# Side-chain substitutions in a minibinder against ribonuclease P protein component 2

The starting design is a 65-residue minibinder that lays two helices against ribonuclease P protein component 2 from a Candidatus Woesearchaeota archaeon. All structures and outcomes here come from computation, not laboratory measurement.

Target: MTERKETGVFYFMKTKIKPIMPSLKEKKRYVSYRIISDKQMNENIVNNGVKSYVMKFLGELSYARAGIIFLGQNENSGIIRTSHNYVDEVKSALALIESIDNNPVNVFSTNVSGALNKAKSKMEVN

Starting design: QDEKKEKKKIINPHIAELAELVFKLLEKFRKESGDDDDDENRPVIIRLIAKLIEKIKILIAKFKQ

Here is the predicted structure of the unmutated complex.
Amino acid sequence: MTERKETGVFYFMKTKIKPIMPSLKEKKRYVSYRIISDKQMNENIVNNGVKSYVMKFLGELSYARAGIIFLGQNENSGIIRTSHNYVDEVKSALALIESIDNNPVNVFSTNVSGALNKAKSKMEVN
Amino acid sequence: QDEKKEKKKIINPHIAELAELVFKLLEKFRKESGDDDDDENRPVIIRLIAKLIEKIKILIAKFKQ
């Protein structure tokens, strides 16, 4: 009995668990970020700049696997939705942004949340 | 000297955040589950770590000035 457990049953248990793992239904996380700049910039330019840098740093395949969606943007902040497996890569890409439209900037994440409403409250200061 | 105070105020949160990200990315590397699906992301993680460390070095140099 025990010997069969340590060899056959253990192997089959791992195999049977594998097909229905959470990787097929990845949890999403909402990363709130802020942009610090000395100059005013157009909201669309900021949004496009952030998108471009995140794609550049992650590369096409990881960007696609992260399932990135830009949900909200104003000139000073935004929200990115990503797979929970890629939160740290997204935060790193944001932190590595140094300029947008030739204007020096600092970008950093302010919050990571599983709920969009919480992420929005951290983005807004009303 | 006053400029150094302002730089310290701005730089310290960034350095701590960058260092934490380096640690988290290294931990992800250590956690390596052997999935073939992560092969394309391994170069990304290494590149991000390298860039973060370089940025930390630059910020520290500015902090000392």

Residues belong to the binder unless assigned to the target. On helix 1, Leu21, Lys24, Leu25 and Lys28 follow the target helix carrying Asp88, Glu89 and Lys91, while Glu17 hydrogen-bonds to target Ser109. On helix 2, Val44, Leu48, Lys51 and Leu52 cover a largely nonpolar patch around target Phe57, Leu58, Ser92 and Leu96. Glu40 and Asn41 add polar links beside it.

Each step modifies the baseline, the best design so far.

## Ile45→Tyr + Leu48→Ser

This pair underperforms the starting design in silico by a wide margin, and the binder cannot be placed reliably. Leu48 rests against target Glu89 and Ser92, while Ile45 only grazes that glutamate. A small polar serine may leave a gap, or tyrosine may crowd its neighbours.

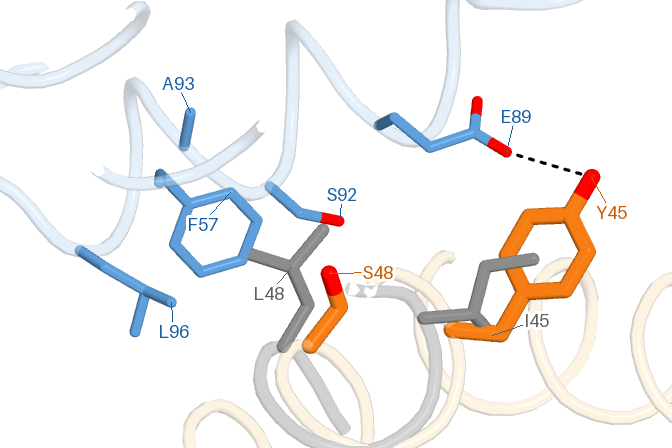
Leu48→Ser and Ile45→Tyr near target Phe57, Glu89, Ser92 and Leu96, with old side chains gray, new ones orange and target residues blue. Here and below, any dashes link polar atoms that lie close in one sampled model; the description keeps to bonds found in a majority of the models.

## Leu25→Tyr + Asn41→Gln + Leu48→Phe

The variant heavily underperforms in silico. Phe48 meets target Phe57, Ser92 and Leu96, and Tyr25 hydrogen-bonds to target Glu89, but the binder shifts. Gln41 finds no lasting partner, and Lys24 and Lys28 lose contacts along the target's Asn85–Glu89 stretch. The two rings may be too bulky for the original fit.

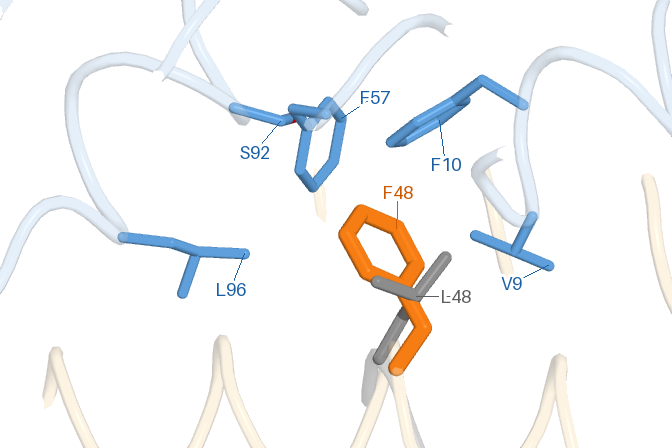
Leu48→Phe near target Phe57, Ser92 and Leu96, with the old binder superimposed on the new pose.

## His14→Lys + Asp37→Glu

Together these substitutions outperform the starting design in silico and become the baseline. His14 only brushes the target's Asn106–Phe108 strand. The longer, flexible Lys14 lies along target Asn106 and Phe108 and hydrogen-bonds to the backbone of target Ala95 and Val107, whose carbonyls suit its amino group. Glu37 loses the backbone hydrogen bond from Asp37 to target Arg65, so lysine is the likelier contributor, though it is not tested alone.

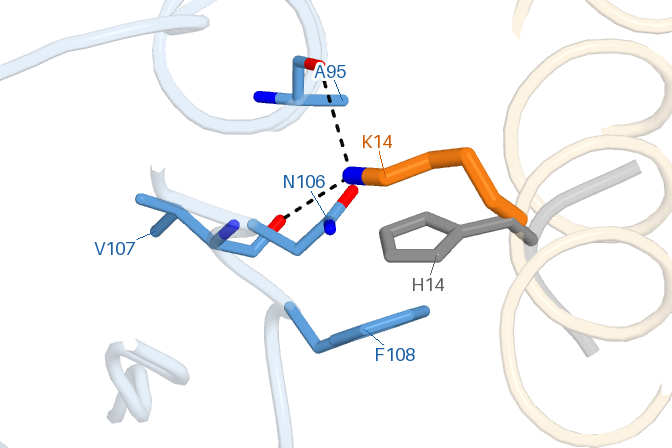
His14→Lys beside target Ala95, Asn106, Val107 and Phe108.

## Lys9→Ala + Arg47→Met + Leu52→Ala

In silico, this variant matches the baseline, which stays. Met47 settles against target Phe57, whereas Ala52 gives up target Ser92 and scarcely reaches Leu96. Position 9 stays off the interface. A gain and a loss may cancel, or both may be minor.

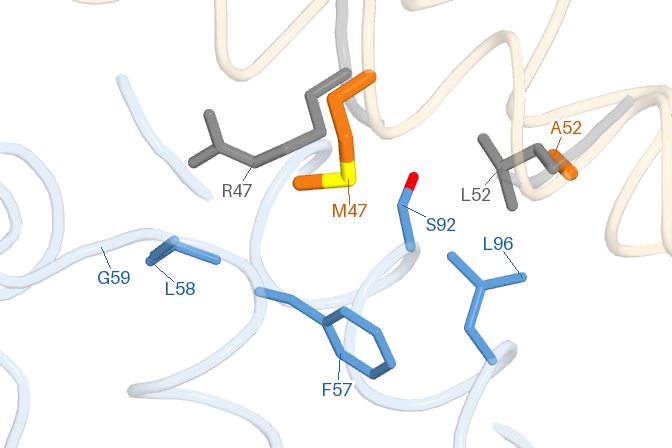
Arg47→Met and Leu52→Ala near target Phe57, Ser92 and Leu96.

## Asn41→Gln + Ile58→Arg

Performance in silico is essentially unchanged. Gln41 keeps the hydrogen bond to target Glu89 and trades target Ser62 for Tyr86 and the Asn85 backbone. Arg58 adds a salt bridge to target Glu98, while Lys14 loses its bond to target Ala95. Neither substitution is kept.

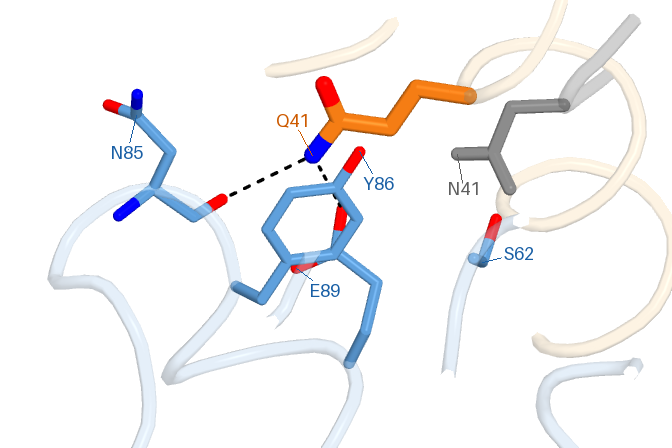
Asn41→Gln among target Ser62, Asn85, Tyr86 and Glu89.

## Leu18→Gln + Glu40→Val + Leu48→Phe

These substitutions sharply underperform in silico, leaving the binding mode uncertain. Valine cannot reproduce the salt bridge from Glu40 to target Arg65. Phenylalanine again enlarges position 48, and glutamine brings a polar group near target Ala95. Any of these could be responsible.

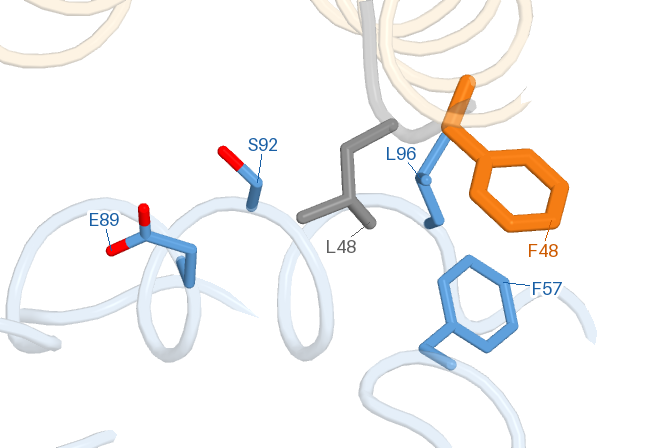
Leu48→Phe with target Phe57, Glu89, Ser92 and Leu96.

## Lys14→Val + Asn41→Tyr + Lys51→Tyr

The result severely underperforms the baseline in silico. Short, nonpolar Val14 loses all the contacts of lysine, and Glu17 disengages from target Phe108 and Ser109. Tyr41 still hydrogen-bonds to target Glu89, and Tyr51 keeps target Phe57 and Leu96, so losing the hold on the strand is a plausible cause.

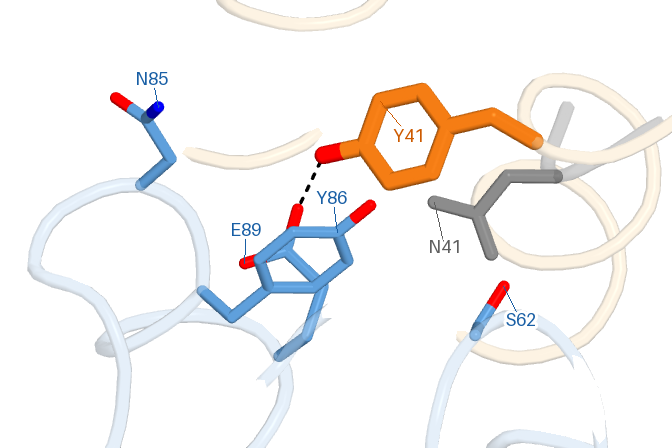
Asn41→Tyr beside target Ser62, Asn85, Tyr86 and Glu89.

## Leu21→Phe + Arg47→Ala

This pair falls far short of the baseline in silico. Phe21 adds target Asp88 to the contact with target Lys91, but the binder moves and Lys14 loses both backbone hydrogen bonds. Ala47 removes only light contacts around target Phe57, suggesting that the larger ring displaces helix 1.

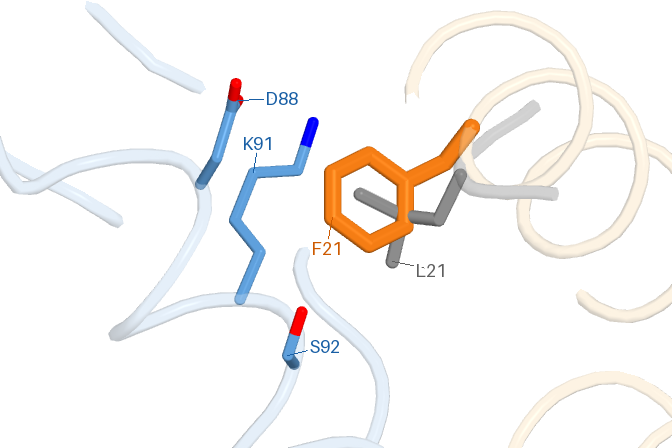
Leu21→Phe near target Asp88, Lys91 and Ser92, with the old binder overlaid on the new pose.

## Leu25→Arg + Glu40→His

In silico the variant underperforms badly, and no dependable placement emerges. Arginine might seem suited to target Asp88 and Glu89, but it replaces a leucine that fits against them. His40 also removes the negative charge paired with target Arg65, so the two effects cannot be separated.

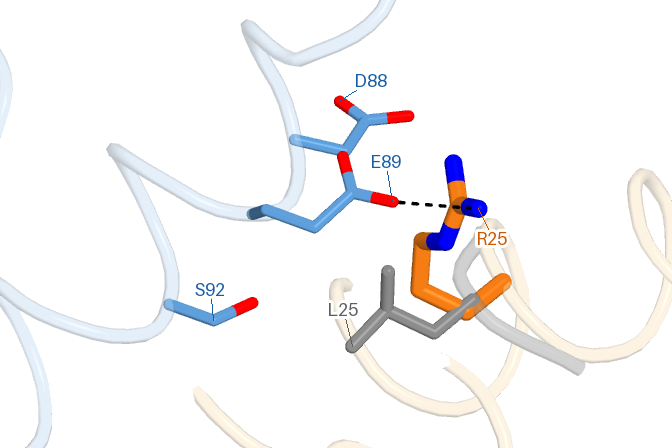
Leu25→Arg with target Asp88, Glu89 and Ser92.

## Ile10→Met + Glu17→Asp + Leu25→Glu

The combination greatly underperforms in silico, with an unresolved binding mode. Glu25 would put a negative charge beside target Asp88 and Glu89, and the shorter Asp17 may not reach the backbone of target Ser109. Ile10 makes only glancing contact beforehand.

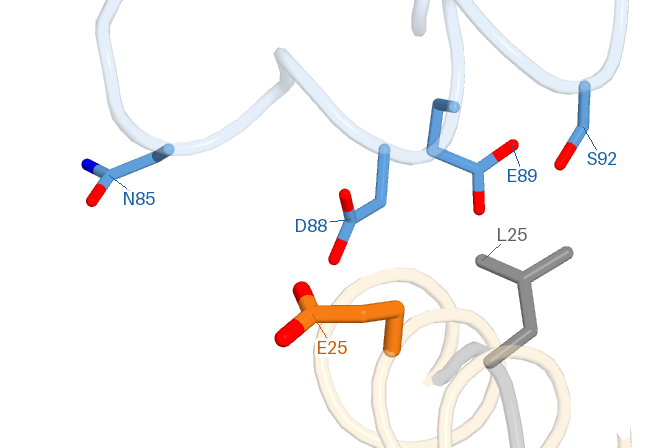
Leu25→Glu with target Asn85, Asp88, Glu89 and Ser92.

## Pro13→Met + Lys24→Asp + Phe63→Leu

This set outperforms the baseline in silico and replaces it. Met13 lies against target Phe108, as proline does, and may favor a more regular helix because it restores a backbone NH. Asp24, however, sits near the like-charged target Asp88, Leu25 loses target Glu89, and position 63 stays off the interface. The contacts do not explain the gain.

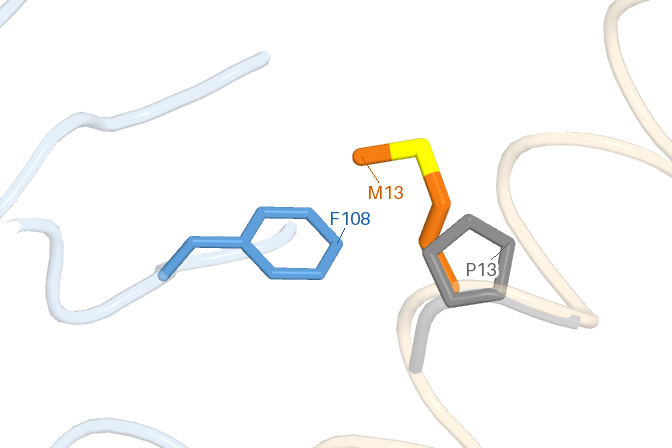
Pro13→Met against target Phe108.

## Asn41→Gln + Ile58→Arg on the updated baseline

The pair again performs level with the baseline in silico. Gln41 reaches target Asn85, Tyr86 and Glu89, and Arg58 pairs with target Glu98. Meanwhile Val44 loses target Leu58 and Glu37 loses target Arg65, possibly offsetting the additions.

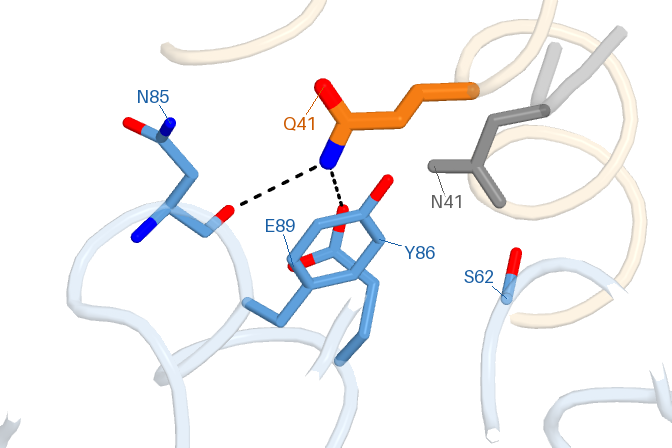
Asn41→Gln near target Ser62, Asn85, Tyr86 and Glu89.

## Lys5→Glu + Arg47→Met + Ala61→Arg

No clear difference appears in silico, and the baseline stands. Met47 exchanges arginine's hydrogen bond to the target Phe57 backbone for nonpolar contact with the same residue, apparently an even trade. Positions 5 and 61 do not engage the target.

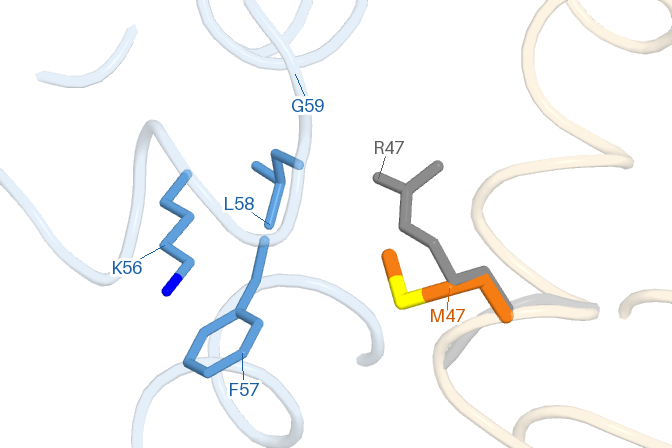
Arg47→Met beside target Phe57, Leu58 and Gly59.

## Leu21→Asn + Phe23→Ala + Leu52→Ala

This variant ties with the baseline in silico and is set aside. Asn21 contacts target Ser92 in place of Lys91, Ala52 again nearly lets go of target Leu96, and position 23 has no target partner. Neither leucine seems essential.

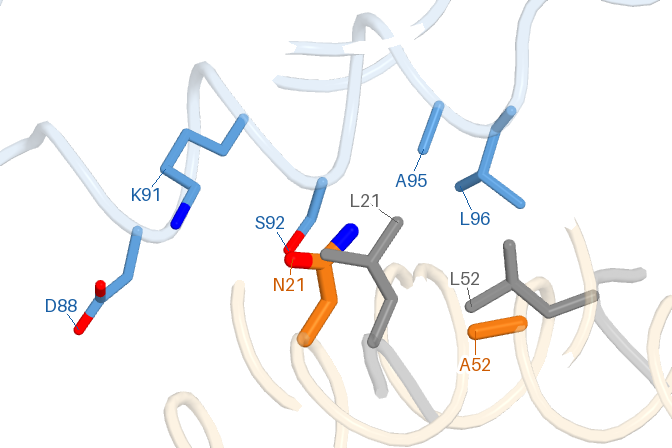
Leu21→Asn and Leu52→Ala near target Lys91, Ser92 and Leu96.

## Lys14→Asn + Leu25→Ala + Lys28→Trp

These changes drastically underperform in silico, and the binder's position becomes uncertain. Asn14 is probably too short for lysine's backbone bonds, Ala25 offers little surface to target Asp88, and Trp28 cannot form the salt bridge to target Glu89. All three may contribute.

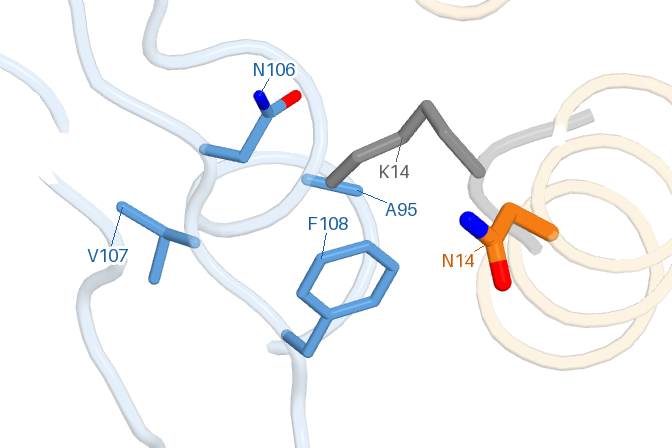
Lys14→Asn near target Ala95 and Asn106–Phe108, with the variant placed on the earlier pose.

## Asn41→Gln + Leu52→Ala

The baseline holds, as this pair performs comparably in silico. Gln41 again swaps target Ser62 for Asn85 and Tyr86, and Ala52 retains only a trace of contact with target Leu96. Both positions appear tolerant of these substitutions.

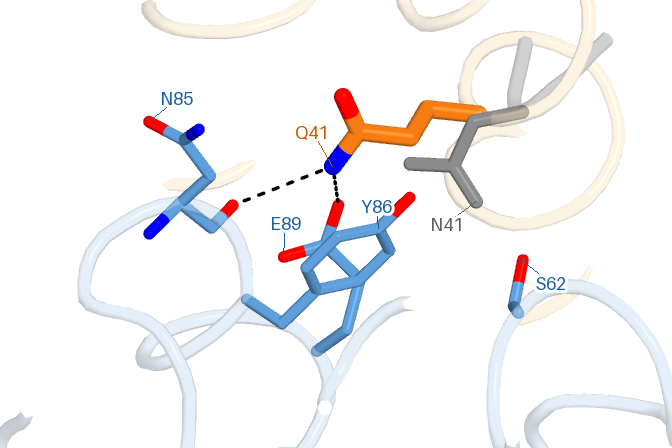
Asn41→Gln with target Ser62, Asn85, Tyr86 and Glu89.

## Glu3→Lys + Leu21→Asn + Ile53→Gln

The outcome in silico is neutral, so nothing carries forward. Asn21 moves from target Lys91 to Ser92, and positions 3 and 53 stay clear of the target. A compact polar residue seems acceptable at position 21.

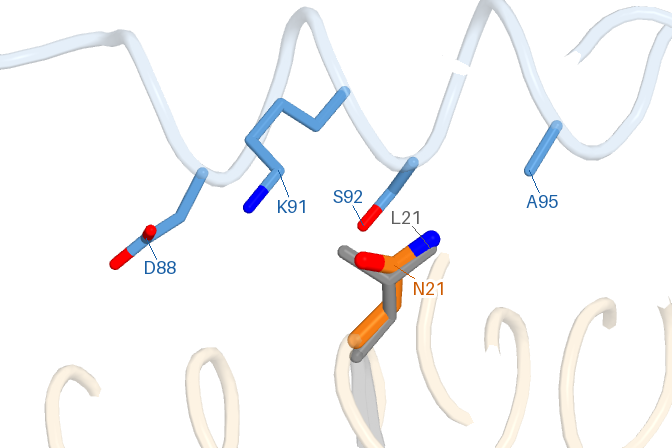
Leu21→Asn among target Asp88, Lys91, Ser92 and Ala95.

## Lys51→Leu + Lys55→Phe

This more hydrophobic variant is on par with the baseline in silico and is not adopted. Leu51 keeps target Phe57 and Leu96, suggesting that lysine serves here through its hydrocarbon chain. Phe55 lies against target Leu96 and Glu98, perhaps compensating for the lost salt bridge to Glu98 and hydrogen bond to target Ala95.

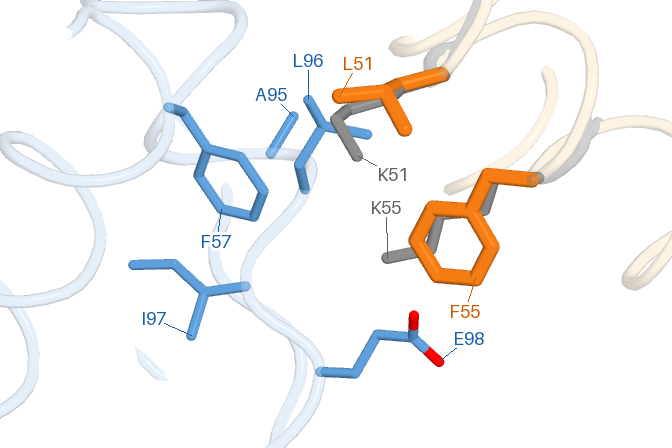
Lys51→Leu and Lys55→Phe near target Phe57, Leu96 and Glu98.

## Glu37→Arg + Asn41→Ser

In silico, the variant neither outperforms nor underperforms the baseline. Arg37 gives up target Arg65 and Tyr86, and Ser41 loses the hydrogen bonds to target Ser62 and Glu89. These polar links apparently add little.

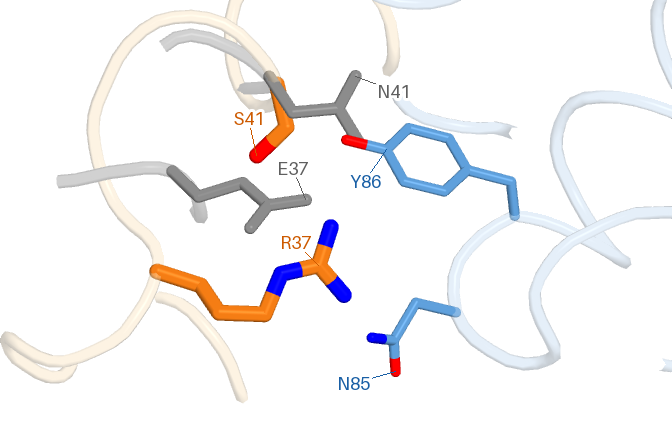
Glu37→Arg and Asn41→Ser near target Asn85 and Tyr86, with the old binder aligned to the new pose.

## What the target favors

The best design carries Pro13→Met + His14→Lys + Lys24→Asp + Asp37→Glu + Phe63→Leu. It far outperforms the start in silico, and its interface is predicted with confidence.

Final design: QDEKKEKKKIINMKIAELAELVFDLLEKFRKESGDDEDDENRPVIIRLIAKLIEKIKILIAKLKQ

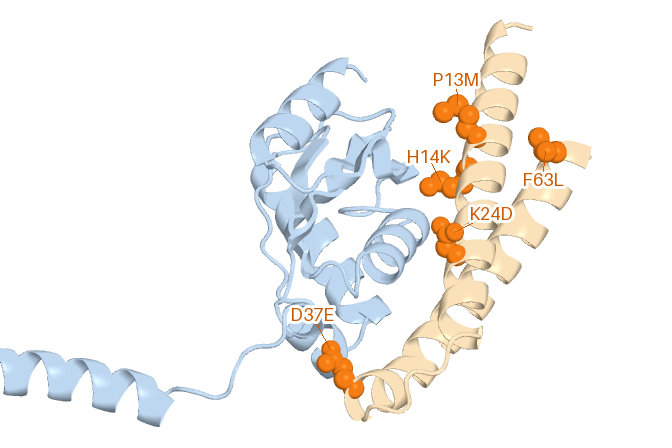
The final complex, with the target pale blue, the binder pale orange and the substituted side chains as orange spheres.

The predictions favor a long hydrogen-bond donor, Lys14, reaching the backbone of target Ala95 and Val107, with Met13 and Glu17 against target Phe108. They favor medium-sized aliphatic residues at 25 and 48, facing target Asp88 and the Phe57–Ser92 patch respectively. Lys28 and Glu40 supply complementary charges for target Glu89 and Arg65. Every variant that replaces Lys14, Leu25, Lys28, Glu40 or Leu48 does much worse, although each includes other substitutions, so individual roles remain inferences.

Positions 37, 41, 47, 51, 52 and 55 accept some alternatives without predicted benefit, as does position 21 with asparagine. The predictions argue against aromatic bulk at 21, 25 or 48, charge at 25, shorter side chains at 14, and removal of the charges at 28 and 40.